Researcher: The target is a response regulator receiver protein from Desulfovibrionaceae: MSKRILVVDCNTEERRSLCDVLSANGYQVTVTACTREGLDVIRTQKPDLVALEMDMPSPGGTIFYARMRRDPELRHTPVVVVSSVGPRPAALRKGVPVVQRPAATGVLLDTVSRAMAV

The starting design is a 69-residue minibinder: QNFSLVETIKFVLEDANGDPLYVTASFYRDKDGTEGKLTLKFEEVDGKTETASEEFPISSLEENIKDFQ

The predicted pose of the binder on its target:
């Protein structure tokens, strides 16, 4: 049974790259280009994990994450930050796995697999 | 020029490690009525704090507030 991953990233090349890598490794991937689209999709599709870019135009990844965690139906959904900048604020780093770009495909896949494992 | 507070919403997040993260979401409107702003203040149990702010068109203000209600 394929796991479903939502990618939220406003950068076209990053979004395509994540989609290609994750799809080639057995995941069903939905991509969104902004946090509003990401919120709409996550509420209807209920993915098994969100791969989130933090550095996006307003509203950015920090606010998207806060909105997820405020919603009782979404707050347990695993999140992995995939970004060329570290997570902001630092408190999110403490509880959220981060794949800092550039990253090897193996690191990305291991981090995603581990985040979905209980 | 300056932002006036419109709404404050407080809630608690729980990270993957089970640690609480206290959040205050403050929404503002500028005096000209053209922009809104959201400031999130995060406070960890050890007292560390951090803030994040984002500005947006005023037309998005109510939608942004609704997302946190």
């Amino acid at each position: 049974m394929s796991k479903r991953i939502l990618v939220v990233d406003c950068n076209t090349e990053e979004r395509r790259s994540l989609c290609d890598v994750l799809s080639a490794n057995g995941y069903q991937v939905t991509v969104t280009a902004c946090t509003r689209e990401g919120l709409d999709v996550i509420r209807t599709q209920k993915p098994d994990l969100v791969a989130l870019e933090m550095d996006m135009p307003s509203p950015g990844g920090t606010i998207f994450y806060a909105r997820m965690r405020r919603d009782p139906e979404l707050r347990h959904t695993p999140v992995v930050v995939v970004s060329s900048v570290g997570p902001r604020p630092a408190a999110l780093r403490k509880g959220v796995p981060v794949v800092q770009r550039p990253a090897a495909t193996g690191v990305l896949l291991d981090t995603v697999s581990r985040a979905m494992a209980v | 020029q300056n932002f006036s507070l419109v709404e404050t919403i407080k809630f608690v997040l729980e990270d993957a490690n089970g640690d609480p993260l206290y959040v205050t979401a403050s929404f503002y409107r500028d005096k000209d009525g053209t922009e809104g702003k959201l400031t999130l203040k995060f406070e960890e149990v050890d007292g560390k704090t951090e803030t994040a702010s984002e500005e947006f068109p005023i037309s998005s203000l109510e939608e942004n507030i609704k997302d946190f209600q």

Where do they meet?

Modeller: The binder's sheet and helix cover target T62, I63 and A66, reaching across to P89, A90 and A91. The target's basic R36, R67, R69, R70 and K94 border this patch. All structures and binding effects here are computed predictions, not measurements.

Researcher: What does F11E/F42E do to the binder?

Modeller: It is expected to hurt. F11 on strand 1 rests against target R70, and F42 on strand 3 against target T62 and P89. With glutamates there is no reliable pose, suggesting that charge cannot replace at least one of these rings.

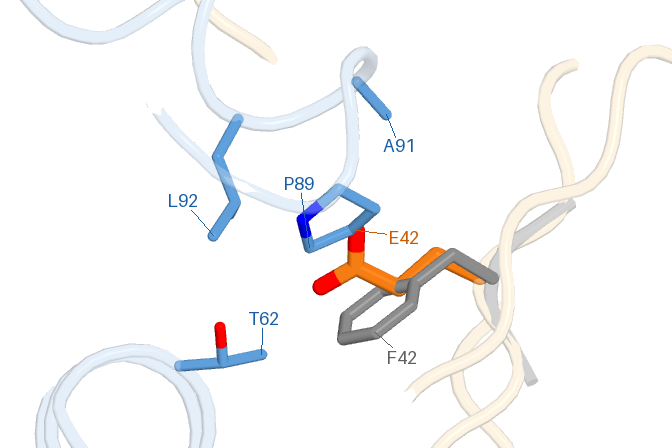
F42E is overlaid on the earlier pose near target T62 and P89, with the old side chain gray, the new orange and target residues blue. Each close-up shows one of several predicted models, with close polar atoms joined by dashes; some don't hold up in repeat predictions, and the text doesn't count them.

Researcher: And N17Y/E54I?

Modeller: This pair should also hurt. Loop residue N17 only grazes target K94, but E54 on strand 4 lies against target S58, P59 and I63 and hydrogen-bonds to the G60 backbone. Isoleucine cannot make that bond, a plausible cost, though the candidate's placement is uncertain.

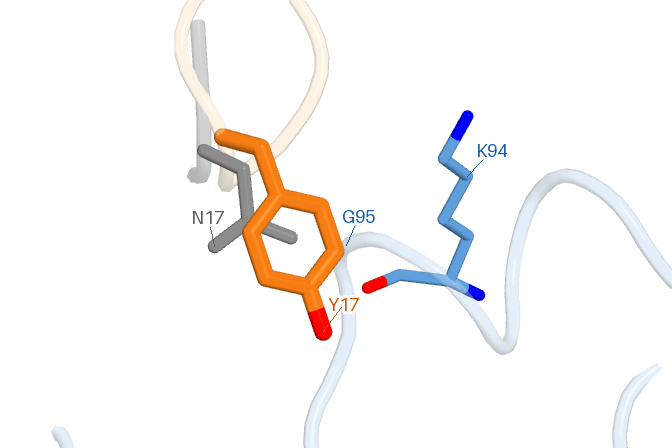
N17Y is superimposed on the earlier pose beside target K94 and G95.

Researcher: What about L40R/E50D/E55D?

Modeller: The prediction is that it hurts. Binder L40 touches target I63, E50 hydrogen-bonds to the target's A90 backbone, and E55 bonds through its own backbone to target S58. No dependable pose emerges; arginine may bury a charge, or D50 may fall short.

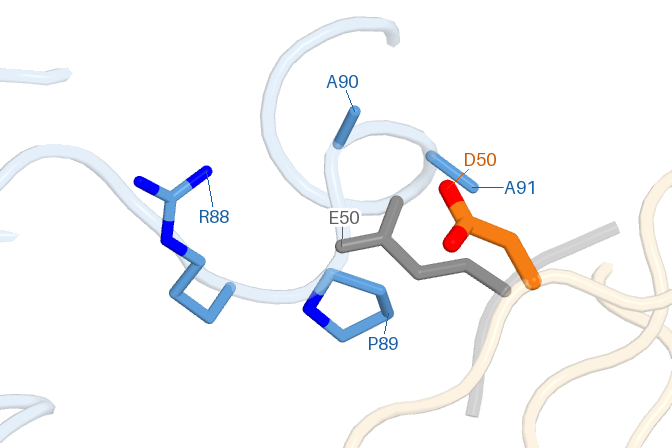
E50D is laid onto the earlier pose near target P89, A90 and A91.

Researcher: How does L13M/N64E fare?

Modeller: It is expected to help, and becomes the current lead. On strand 1, flexible methionine keeps leucine's contact with target R69 and also reaches Y65. On the binder helix, E64 replaces a hydrogen bond to target R67 with salt bridges to R36 and R67. Either substitution could contribute.

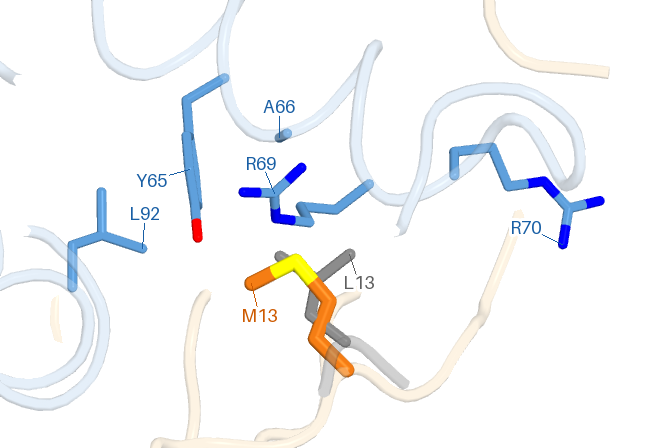
L13M is shown with target Y65, A66 and R69.

Researcher: What if that lead takes L40F/F68Y?

Modeller: That is predicted to hurt badly. Both original residues touch target I63, and the helix residue F68 also meets target A66, R67 and R70. The candidate cannot be placed confidently, perhaps because the added ring or hydroxyl crowds a snug region.

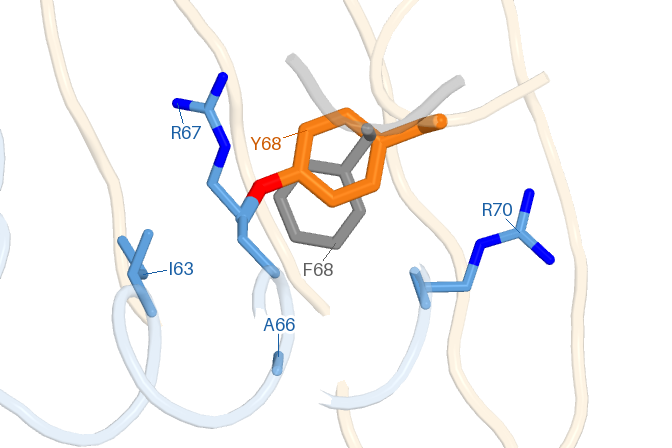
F68Y appears among target I63, A66, R67 and R70.

Researcher: And K10Q/F11Y?

Modeller: Expect it to hurt. Binder K10 has no stable target contact, while F11 leans on target R70. The new pose is unresolved, so the contacts do not explain the loss.

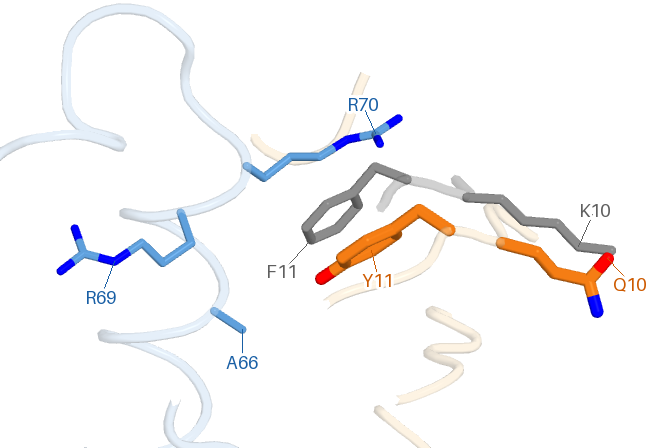
K10Q/F11Y is drawn with target A66, R69 and R70.

Researcher: What happens with L40F/F42W/Q69E?

Modeller: It should hurt considerably. The binder's terminal Q69 merely brushes target R70, whereas L40 and F42 cover target I63, T62 and P89. No convincing pose remains. Both candidates containing L40F fare poorly, hinting at limited room, but neither isolates it.

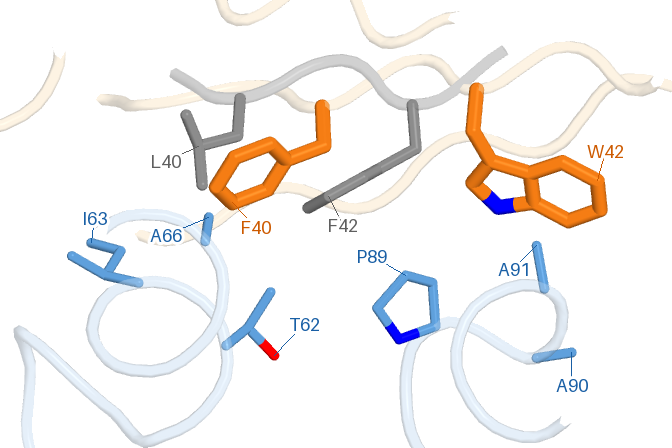
L40F/F42W is shown against target T62, I63 and P89.

Researcher: How about P20D/L38I/A52H?

Modeller: This is expected to help greatly, and becomes the current lead. On strand 4, H52 settles against target T62, which alanine scarcely reaches. I38 keeps leucine's contact with target I63, and position 20 still has no steady partner. Elsewhere, binder M13 gains target A66 and L92, although F42 loses T62 and E64 its R67 bridge. Histidine may fill a gap, but the credit cannot be divided.

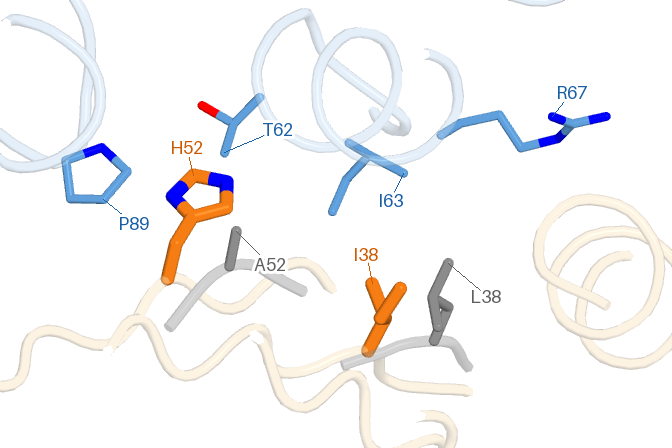
L38I/A52H appears beside target T62, I63 and P89.

Researcher: What does M13L/I38L/H52Y do?

Modeller: It is predicted to hurt substantially. Binder L13 keeps target R69 but loses methionine's contacts with Y65, A66 and L92, and binder A16 loses its backbone bond to target K94. L38 and Y52 still touch target I63 and T62, respectively. Reduced coverage at position 13 is one possible cause.

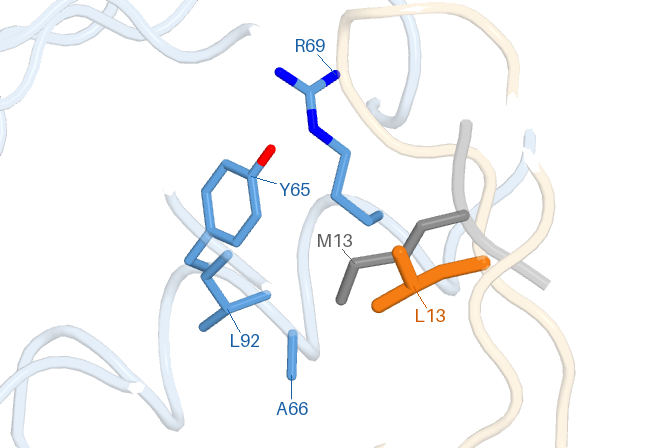
M13L is drawn with target Y65, A66, R69 and L92.

Researcher: And E50W/E54Y?

Modeller: These should hurt severely. Both strand 4 glutamates hydrogen-bond to the target: E50 to the A90 and A91 backbone, E54 to S58 and the G60 backbone. Bulky aromatics probably cannot reproduce that carboxylate geometry, and no trustworthy pose results.

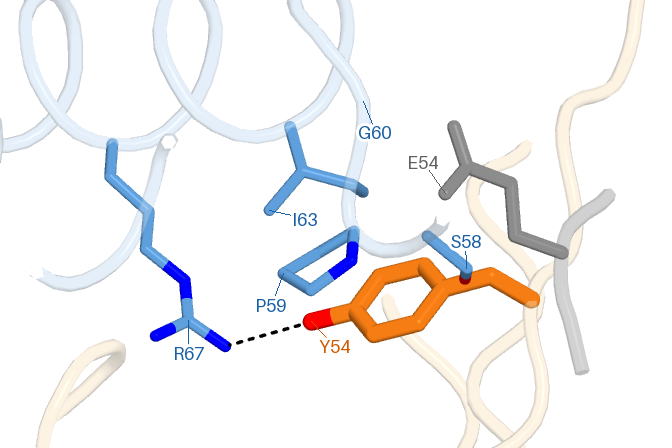
E54Y is shown near target S58, P59, G60 and I63.

Researcher: What about E50L/S53E?

Modeller: It too is expected to hurt a lot. L50 touches target A90 but gives up the backbone bonds and the P89 contact. Binder position 53 has no lasting contact either way, while F11 and M13 lose some packing. The missing hydrogen bonds seem the likeliest cause.

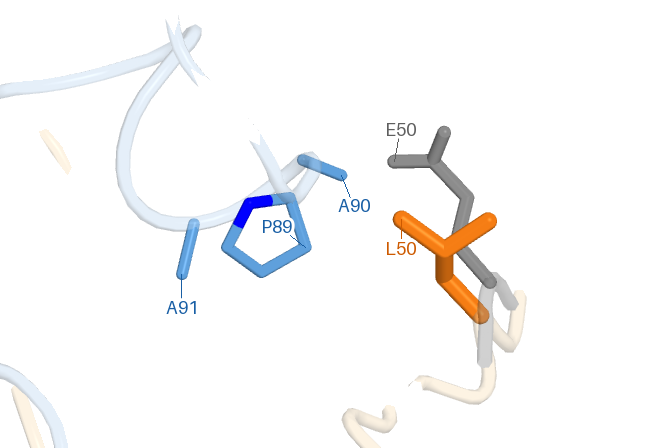
E50L appears alongside target P89, A90 and A91.

Researcher: How does F11D/E63Y compare?

Modeller: The prediction has it hurting heavily. D11 gains a salt bridge to target R70 but loses the ring's contact with A66. On the binder helix, Y63 still touches target R36, without glutamate's salt bridge. Contacts along strand 1 also shift, and the new charge pair apparently cannot compensate.

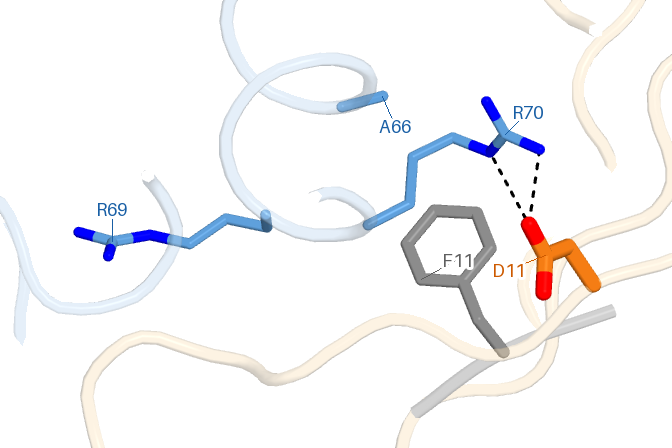
F11D is drawn beside target A66, R69 and R70.

Researcher: And F11W/E44I?

Modeller: That pair is expected to hurt. W11 retains target A66 and R70, while I44 on strand 3 trades a salt bridge with target K94 for contact with A91. Binder M13 loses target A66 and L92. The larger ring may disturb its neighbour, or the lost bridge may matter.

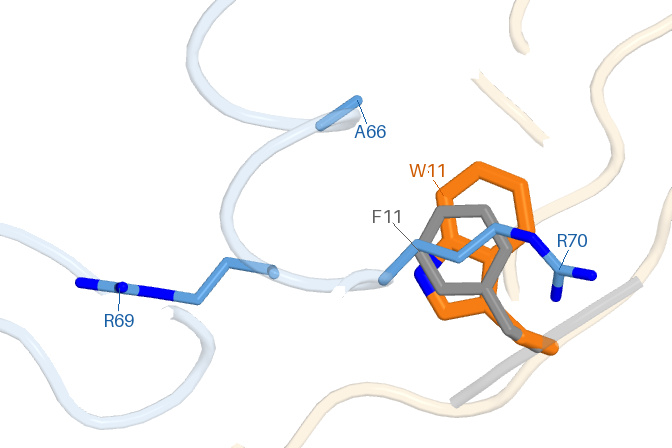
F11W is shown facing target A66, R69 and R70.

Researcher: What does F56V do?

Modeller: It should help, and is carried forward as the current lead. Phenylalanine on strand 4 hardly reaches target S58, whereas valine sits against S58 and P59. Binder L40 also gains target T62. A compact, strand-favoring side chain may let this edge seat closer.

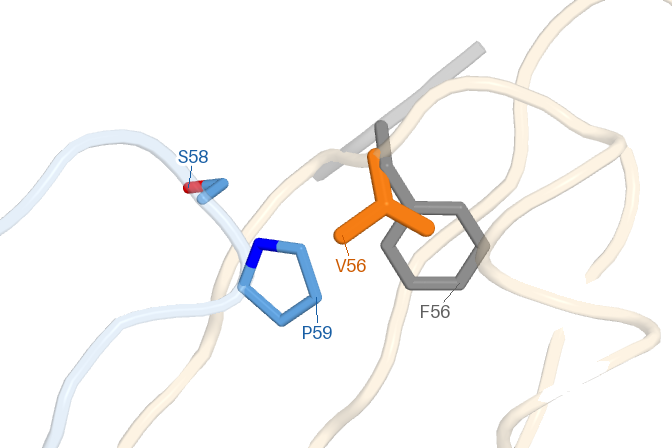
F56V appears next to target S58 and P59.

Researcher: How about F11N/E64D/D67F?

Modeller: It is predicted to hurt sharply. N11 hydrogen-bonds to target R70 but loses A66. D64 exchanges contact with target P59 for bridges to R36 and R67. F67 lies against target L39 and R67, giving up aspartate's bridge to R43. The new polar contacts seem insufficient to offset the losses.

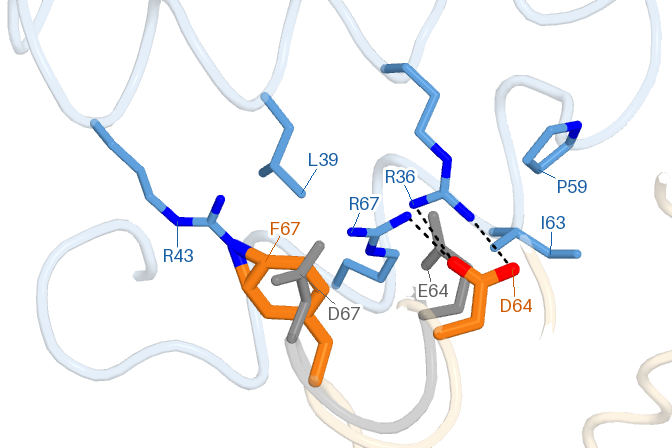
E64D/D67F is drawn with target R36, L39, R43 and R67.

Researcher: And E64N?

Modeller: It is expected to make little difference, so the current lead stays. E64 rests on target P59, while asparagine only skims target R36, P59 and I63. This suggests methionine drove the earlier L13M/N64E gain, although the surroundings have since changed.

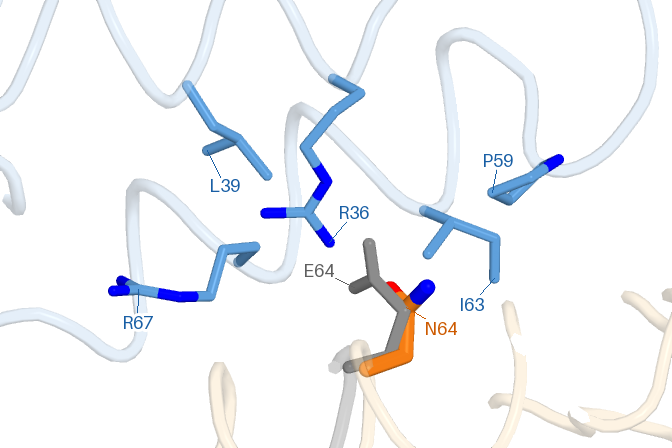
E64N is shown near target R36, P59 and I63.

Researcher: Which design comes out best overall?

Modeller: The one carrying L13M/P20D/L38I/A52H/F56V/N64E. Together these are expected to help greatly over the start, and the interface is confidently predicted.

Its sequence is: QNFSLVETIKFVMEDANGDDLYVTASFYRDKDGTEGKITLKFEEVDGKTETHSEEVPISSLEEEIKDFQ

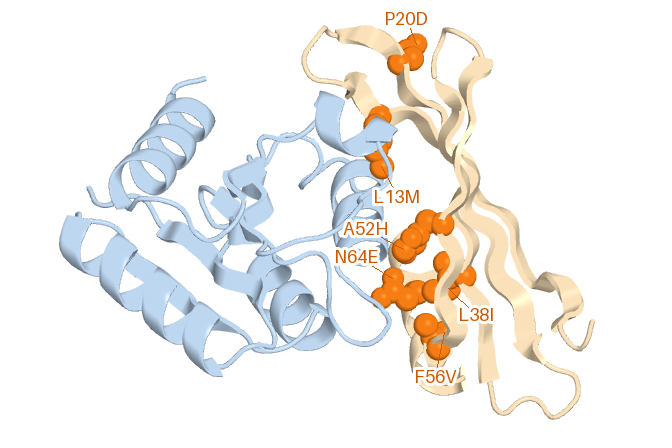
The final complex shows the target in pale blue and the binder in pale orange, with substituted side chains as orange spheres.

Researcher: What does this target want from a binder?

Modeller: The predictions favor a closely fitted hydrophobic centre, with binder I38, L40, F42 and F68 over target T62, I63 and A66, and H52 beside T62. They favor phenylalanine at binder position 11 and flexible methionine at 13 along the target helix, and compact valine at 56 against target S58 and P59. Only valine's benefit is isolated.

Around that centre they favor acidic side chains: binder E50 and E54 for hydrogen bonds to the target backbone, and E44 and D67 for target K94 and R43. Binder position 64 accepts glutamate or asparagine. Judging from combined substitutions, they disfavor enlarging binder residues 40, 42 and 68, putting charge at 11, 40 or 42, and replacing the glutamates at 50 and 54 with hydrophobic or aromatic side chains.